Nanobody edits against an excisionase

The target is an excisionase from Gammaproteobacteria: MTTIIMLTPNDWVSEEVLIAISGLSESMIRHARRSSWLEGREYRYVSADMNPKDNCRIMYHRASIDIWVTKQRPAVKRRISPKFCLNDIPVQ

The starting nanobody, numbered sequentially like the target, is: QVQLVESGGGVVQTGDSLMLSCTVSGHTFPIKTMGWFRQTPRKQREFVAAIIVSKNILIYGNSVKGRFTVSRDNAKNMVYLRMNSLKPEDTAVYFCAVVLYIGDSDDYYGSERYWGQGTQVTVSS

This is the structural model for those sequences.
């Protein structure tokens, strides 16, 4: 059975769909929830009884996340030690 | 070495149809997601369409409005994008993209997104 999703900007999507349609990784999504995103704006917990707990399924708002990306500050140029190669910096 | 090879791009006229294809090889883990993005020189990369393979979920961006169809060939690890009713606004470099499973189900997925080199589609008015 085939399921078809036609995205709109105001859609709330699962994490799986968000990852499929964006460049965001699982780890970035988790970090953003803890640091940059607000419950009710970029994400919300959902449950069938309308009383979700923080271990329930999470849904993500596409338009709010798109806005968050467009509002990123320009990258800060780092002072790079000659002894420390660029391959090592972005992983930590 | 994961390799993504796109083909099928070219120059066509408004209203024409075109089909892009992408072959995925060199991977050791199953493919989770196969899809298509596009980019013009002055804009961020835009989502076009994707398949979540295990659930056979087809996802389309709002700009394609039922004109595009994504599909795949299970046996050949290929993904296709059929583009109908092409408009000059569809002119872009189209990139194939995949997400591979990594580790077991508790660790990570989507952290290994791979991109093709891109294929140019130009729609003349």
């Amino acid at each position: 059975m085939t399921t078809i999703i036609m995205l709109t900007p105001n859609d709330w999507v699962s994490e799986e769909v968000l990852i499929a349609i964006s460049g965001l990784s699982e780890s970035m999504i988790r970090h953003a929830r803890r640091s940059s995103w607000l419950e009710g704006r970029e994400y919300r917990y959902v449950s069938a009884d309308m009383n979700p707990k923080d271990n329930c399924r999470i849904m993500y708002h596409r338009a709010s996340i798109d806005i968050w990306v467009t509002k990123q500050r320009p990258a800060v140029k780092r002072r790079i030690s000659p002894k420390f190669c660029l391959n090592d910096i972005p992983v930590q | 070495q994961v390799q993504l090879v796109e083909s099928g791009g070219g120059v066509v006229q408004t209203g024409d149809s075109l089909m892009l294809s992408c072959t995925v090889s060199g991977h050791t883990f199953p493919i989770k997601t196969m899809g298509w993005f596009r980019q013009t020189p002055r804009k961020q990369r835009e989502f076009v369409a994707a398949i979540i393979v295990s659930k056979n979920i087809l996802i389309y961006g709002n700009s394609v409005k039922g004109r595009f169809t994504v599909s795949r060939d299970n046996a050949k690890n290929m993904v296709y994008l059929r583009m109908n009713s092409l408009k000059p606004e569809d002119t872009a470099v189209y990139f194939c993209a995949v997400v591979l499973y990594i580790g077991d189900s508790d660790d990570y997925y989507g952290s290994e997104r791979y991109w093709g080199q891109g294929t140019q589609v130009t729609v003349s008015s």

Every structure and binding effect described here is computed, and none has been measured.

1. Q: Binder Ile52 in CDR2 rests against target Glu16 and Val17, while Tyr109 in CDR3 has no lasting contact. What do Ile52→His and Tyr109→Trp do to affinity? A: They lower predicted affinity, and the starting design remains the reference. No reliable pose emerges. Polar histidine may suit the helix surface less than isoleucine, but either edit could be responsible.

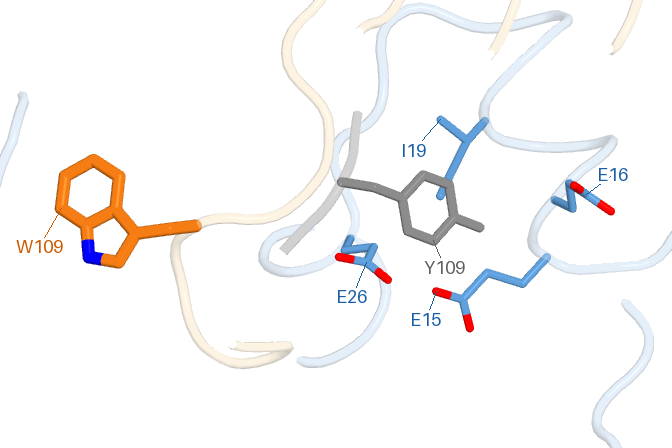
Tyr109→Trp is overlaid on the reference pose near target Glu15, Glu16, Ile19 and Glu26, with the old side chain gray, the new one orange and target residues blue. Each close-up shows one of several predicted models, with close polar atoms joined by dashes; the text follows the consensus of the predictions, so the two can differ.

2. Q: Binder Thr33 in CDR1 lies against target Ala20, and Ile52 against Glu16 and Val17. Would Thr33→Val with Ile52→Thr compromise the hold? A: Yes, the predicted hold weakens, so the reference stays. The placement is again uncertain. Threonine offers less nonpolar surface than isoleucine, a possible cause, though Val33 may contribute.

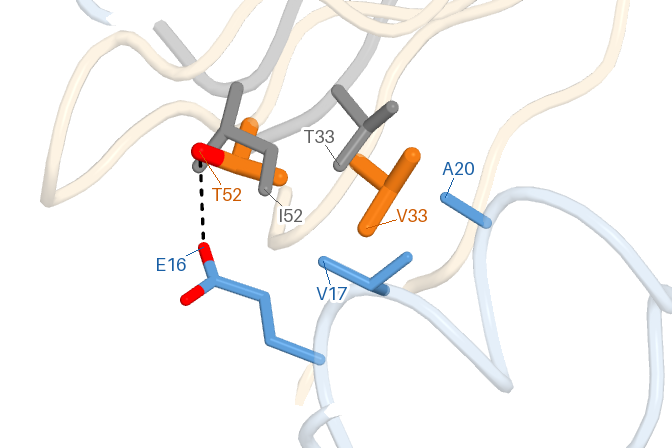
Ile52→Thr and Thr33→Val appear with target Glu16, Val17 and Ala20.

3. Q: Binder Asn56 in CDR2 touches and hydrogen-bonds to target Thr2 and pairs backbones with Thr3; Tyr108 in CDR3 has no stable contact. Would Asn56→Asp with Tyr108→Asp mature affinity? A: No, predicted affinity stays about flat, and neither is kept. Asp56 reproduces the asparagine's contacts, probably because their shapes are so alike, and Asp108 finds no partner.

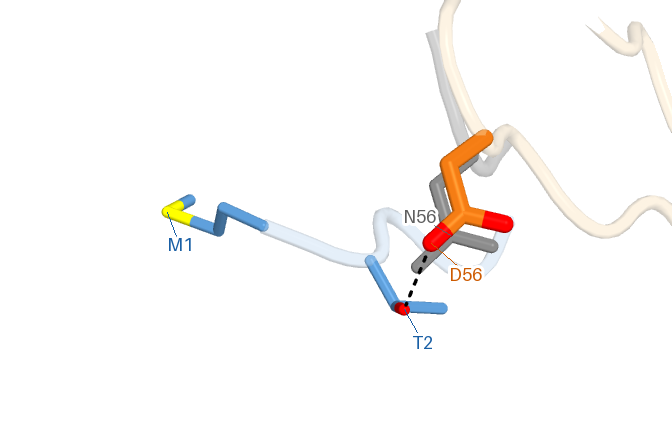
Asn56→Asp is shown beside target Met1 and Thr2.

4. Q: Binder Gly110 in CDR3 makes no consistent contact. Tell me what Gly110→Asp does to affinity. A: It raises predicted affinity, and this variant becomes the reference. Asp110 hydrogen-bonds to the backbone of target Glu26 and Ser27, and to the Ser27 side chain. A carboxylate suits the exposed backbone NH groups at the start of a helix, which plausibly outweighs repulsion from nearby Glu26.

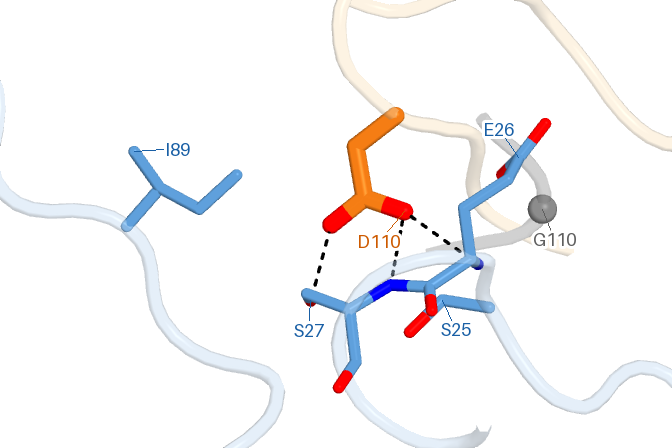
Gly110→Asp is drawn with target Ser25, Glu26, Ser27 and Ile89, the old binder overlaid on the new pose.

5. Q: Binder Asn56 still meets target Thr2 and Thr3. Would Asn56→Asp alone loosen the grip? A: Unlikely; the modelled grip is about the same, and the reference stands. Both hydrogen bonding and contact with Thr2 persist, as does the backbone pairing with Thr3, suggesting that this site tolerates either an amide or an acid.

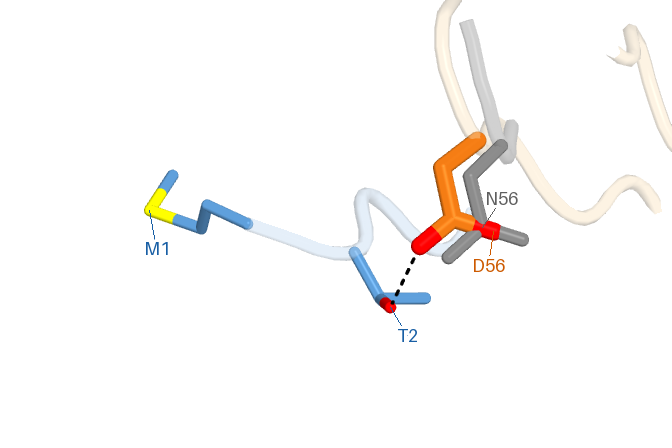
Asn56→Asp sits next to target Met1 and Thr2.

6. Q: In the binder's CDR2, Ser54 grazes target Glu16, Lys55 forms a salt bridge with it, and Ile59 nestles among Ile5, Leu7, Val17 and Ile21. Would Ser54→Phe, Lys55→Leu and Ile59→Leu count as affinity-maturing? A: No, predicted affinity erodes sharply, and they are dropped. No dependable pose results. Removing a charge pair, putting nonpolar groups beside an acid and reshaping a well-surrounded side chain could each be costly.

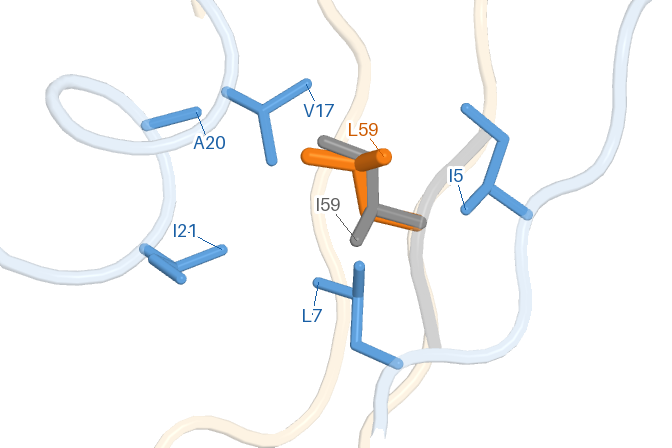
Ile59→Leu is shown among target Ile5, Leu7, Val17, Ala20 and Ile21.

7. Q: Binder Ser54 only brushes target Glu16, while Ser111 in CDR3 hydrogen-bonds to Glu26, including through the backbone. How do Ser54→Lys and Ser111→Thr affect affinity? A: They leave predicted affinity roughly unchanged and are not adopted. Lys54 finds no steady partner. Thr111 touches Glu26 and bonds to its backbone, and binder Val99 now reaches target Ile19. The exchanges seem to balance out.

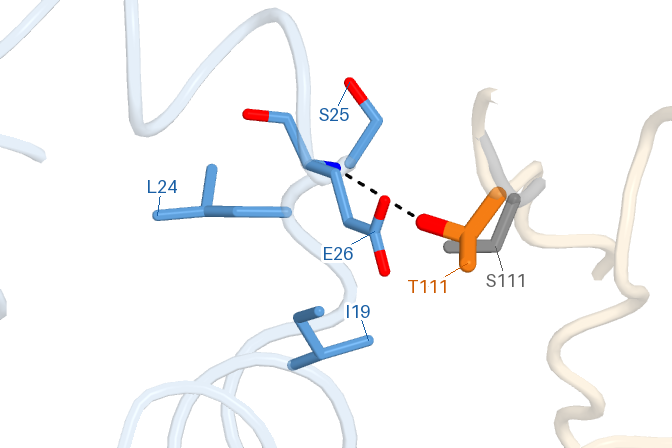
Ser111→Thr appears with target Ile19, Leu24, Ser25 and Glu26.

8. Q: Binder Thr33 contacts target Ala20, and Arg113 in CDR3 lies against Gly23. Would Thr33→Ser with Arg113→Thr compromise the hold? A: Unlikely; the hold is predicted to tighten, giving a new reference. Ser33 only skims Ala20, Thr113 keeps the Gly23 contact, and binder Val99 gains one with target Ile19. Smaller side chains may let the surfaces settle together, though this variant cannot divide the credit.

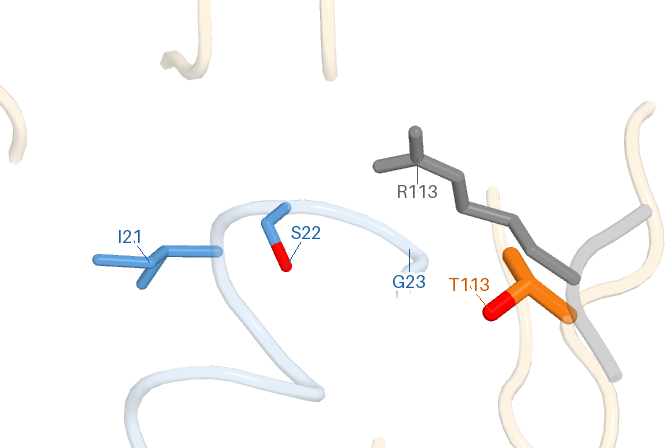
Arg113→Thr is drawn beside target Ile21, Ser22 and Gly23.

9. Q: In the binder's CDR2, Ile57 touches target Ile5, while Leu58 touches Thr2 and Ile4 and pairs backbones with Thr3 and Ile5. Asp104 in CDR3 has no regular partner. Would Ile57→Ser, Leu58→Thr and Asp104→Tyr mature affinity? A: No, computed affinity falls steeply, and the reference is unchanged. The binder cannot be placed with confidence. Stripping nonpolar cover from the paired strands is a plausible cause, although Tyr104 cannot be excluded.

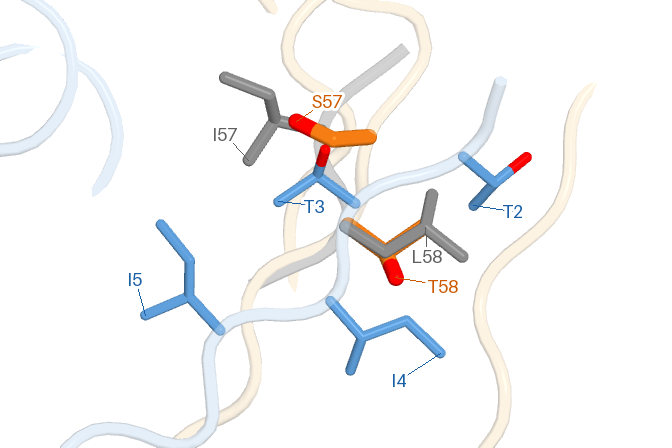
Leu58→Thr and Ile57→Ser are overlaid on the reference pose beside target Thr2, Thr3, Ile4 and Ile5.

10. Q: Binder Leu58 covers target Thr2 and Ile4, and Asp110 hydrogen-bonds to Glu26 and Ser27. What do Leu58→Ala and Asp110→His do to affinity? A: They greatly lower predicted affinity and are discarded. Ala58 keeps only the backbone pairing, and His110 merely grazes Glu26. Other contacts shift: binder Lys32 trades its salt bridge with target Glu26 for contact with Glu16, and binder Ile59 loses target Ile5. Weakening two separate anchors at once probably explains the size of the drop.

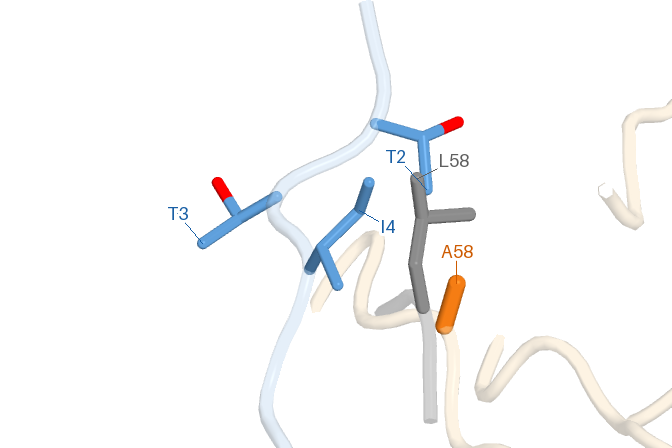
Leu58→Ala is shown with target Thr2, Thr3 and Ile4.

11. Q: With binder Leu58 on target Thr2 and Ile4, and Asp110 bonded to Glu26 and Ser27, would Leu58→Tyr and Asp110→Ser weaken the hold? A: Yes, the modelled hold slackens, so the reference stays. Tyr58 retains Thr2 and the backbone pairing but loses Ile4, and Ser110 hardly reaches Glu26. Either loss could matter, since neither replacement appears to do the original residue's whole job.

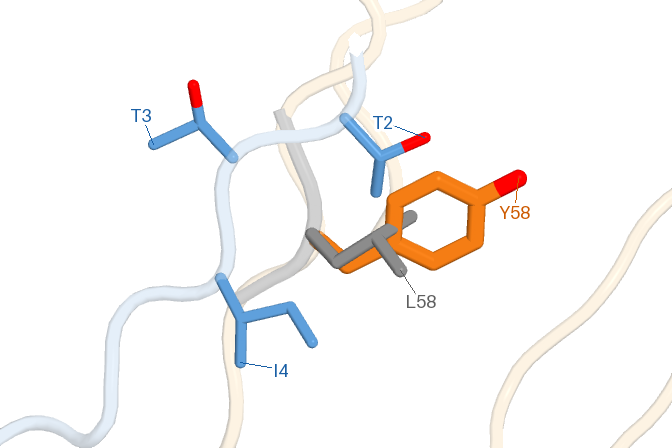
Leu58→Tyr appears beside target Thr2, Thr3 and Ile4.

12. Q: Binder Ser111 hydrogen-bonds to target Glu26. Would Ser111→Thr by itself be affinity-maturing? A: No, predicted affinity stays about level, and Ser111 remains. Threonine bonds to the Glu26 backbone and leans against that residue, but the side-chain hydrogen bond goes. The added methyl seems to offer no net benefit.

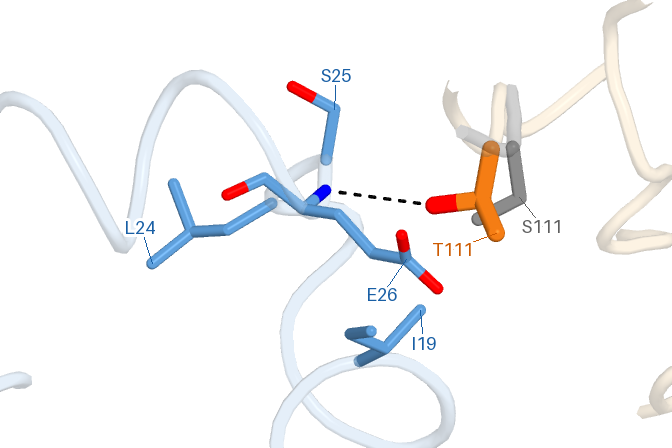
Ser111→Thr is drawn near target Ile19, Leu24, Ser25 and Glu26.

13. Q: Binder Lys32 in CDR1 forms a salt bridge with target Glu26, Ser111 hydrogen-bonds to that same residue, and Asp107 in CDR3 has no lasting contact. Tell me what Lys32→Tyr, Asp107→Gly and Ser111→Thr do to affinity. A: They raise predicted affinity, and all three enter the reference. Tyr32 lies against target Glu16 and Ile19 and hydrogen-bonds to the Glu16 backbone. Thr111 touches Ile19 and bonds to the Glu26 backbone, while binder Val99 loses Ile19 and Gly107 makes no steady contact. The ring may gain more than an exposed salt bridge gave, but its share is not isolated.

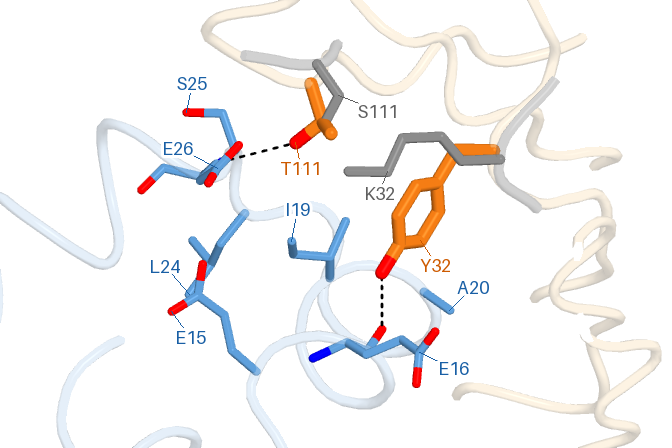
Ser111→Thr and Lys32→Tyr are shown with target Glu15, Glu16, Ile19, Ala20, Leu24, Ser25 and Glu26.

14. Q: Binder Tyr32 engages target Glu16 and Ile19, Ser33 skims Ala20, and Thr113 meets Gly23. Would Tyr32→Thr, Ser33→Phe and Thr113→Ser compromise the hold? A: Yes, severely by prediction, and the reference stands. No trustworthy pose is found. Thr32 probably cannot span what the ring did, and Phe33 may crowd Ala20, but the three effects cannot be separated.

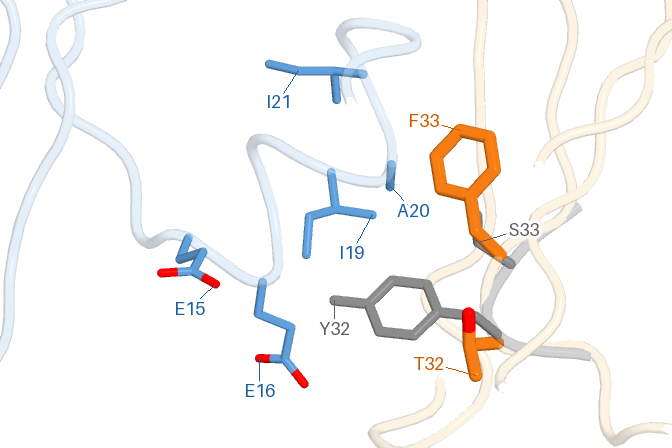
Tyr32→Thr and Ser33→Phe are overlaid on the reference pose near target Glu15, Glu16, Ile19, Ala20 and Ile21.

15. Q: Binder Ile52 now touches target Glu16, Val17 and Ala20, and Leu58 still covers Thr2 and Ile4. Would Ile52→Lys with Leu58→Phe mature affinity? A: No, expected affinity erodes heavily, and neither is kept. The pose becomes unreliable. Despite the nearby glutamate, lysine may put a charge on a largely nonpolar patch, and phenylalanine may fit the strand poorly.

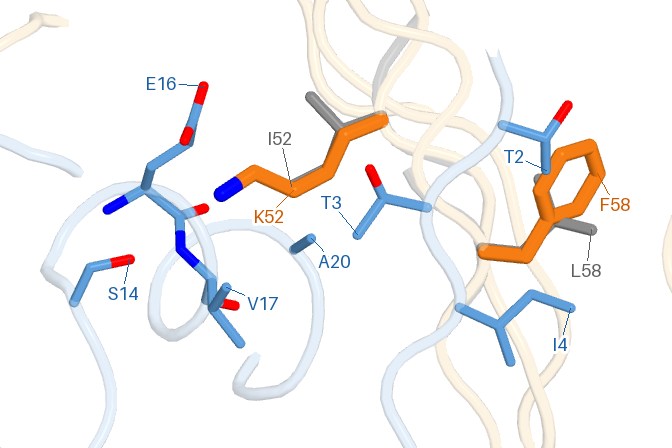
Ile52→Lys and Leu58→Phe are overlaid on the reference pose with target Thr2, Thr3, Ile4, Ser14, Glu16, Val17 and Ala20.

16. Q: Binder Thr111 touches target Ile19 and hydrogen-bonds to the Glu26 backbone. What does Thr111→Tyr do to affinity? A: It lowers predicted affinity sharply, so Thr111 stays. Tyr111 keeps Ile19 but loses the hydrogen bond. Binder Ile52 slips off target Val17, while binder Asn62 gains target Thr8. The long ring probably displaces the binder, where serine or threonine holds a hydroxyl within bonding reach.

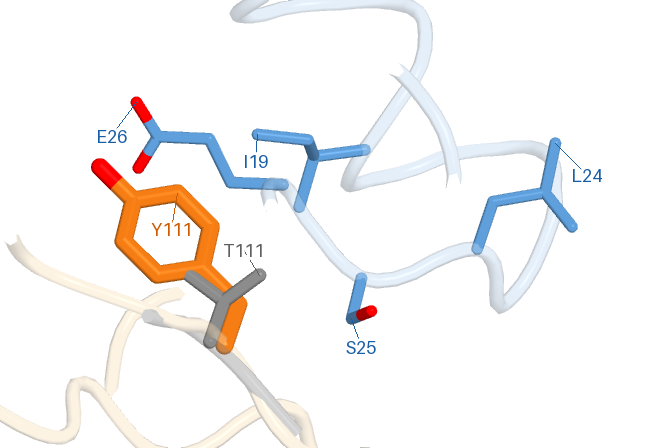
Thr111→Tyr appears with target Ile19, Leu24, Ser25 and Glu26.

17. Q: Binder Ser33 makes only glancing contact with target Ala20. Would Ser33→Thr compromise the hold? A: Yes, the predicted hold weakens, and Ser33 is retained. Thr33 makes fuller contact with Ala20, so contacts alone do not explain the loss. The extra methyl may crowd the helix, which suggests that serine contributed to the gain in variant 8.

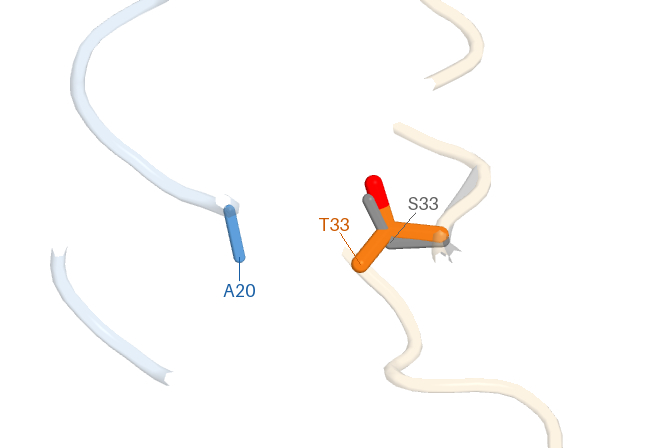
Ser33→Thr is shown beside target Ala20.

The best design overall is variant 13, carrying Lys32→Tyr, Thr33→Ser, Asp107→Gly, Gly110→Asp, Ser111→Thr and Arg113→Thr. It is predicted to bind far better than the start, with moderate confidence in its interface. Its sequence is: QVQLVESGGGVVQTGDSLMLSCTVSGHTFPIYSMGWFRQTPRKQREFVAAIIVSKNILIYGNSVKGRFTVSRDNAKNMVYLRMNSLKPEDTAVYFCAVVLYIGDSDGYYDTETYWGQGTQVTVSS

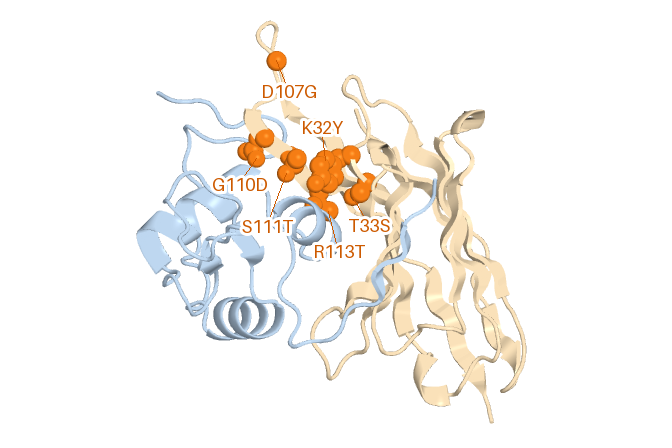
The whole final complex shows the target in pale blue, the binder in pale orange and side chains that differ from the start as orange spheres.

What does this target want? The predictions favor a binder strand, Asn56 to Asn62, that pairs with the backbone of target Thr3, Ile5 and Leu7. They favor aliphatic side chains at binder 52, 57, 58 and 59, with Phe37, Phe47 and Tyr60 completing the cover over the target's nonpolar strand and helix. Binder Lys55 supplies a charge partner for target Glu16, and Tyr32 spans Glu16 and Ile19. These preferences rest on modelled contacts and combined edits.

Single edits give firmer guidance: aspartate over glycine at binder 110 for the target's Glu26–Ser27 helix start, serine or threonine at 111, serine over threonine at 33, and either asparagine or aspartate at 56. The predictions argue against bulk at 33 and 111 and, less certainly, against polar replacements at 52, 57 and 58 or giving up the hydrogen bonds of Asp110.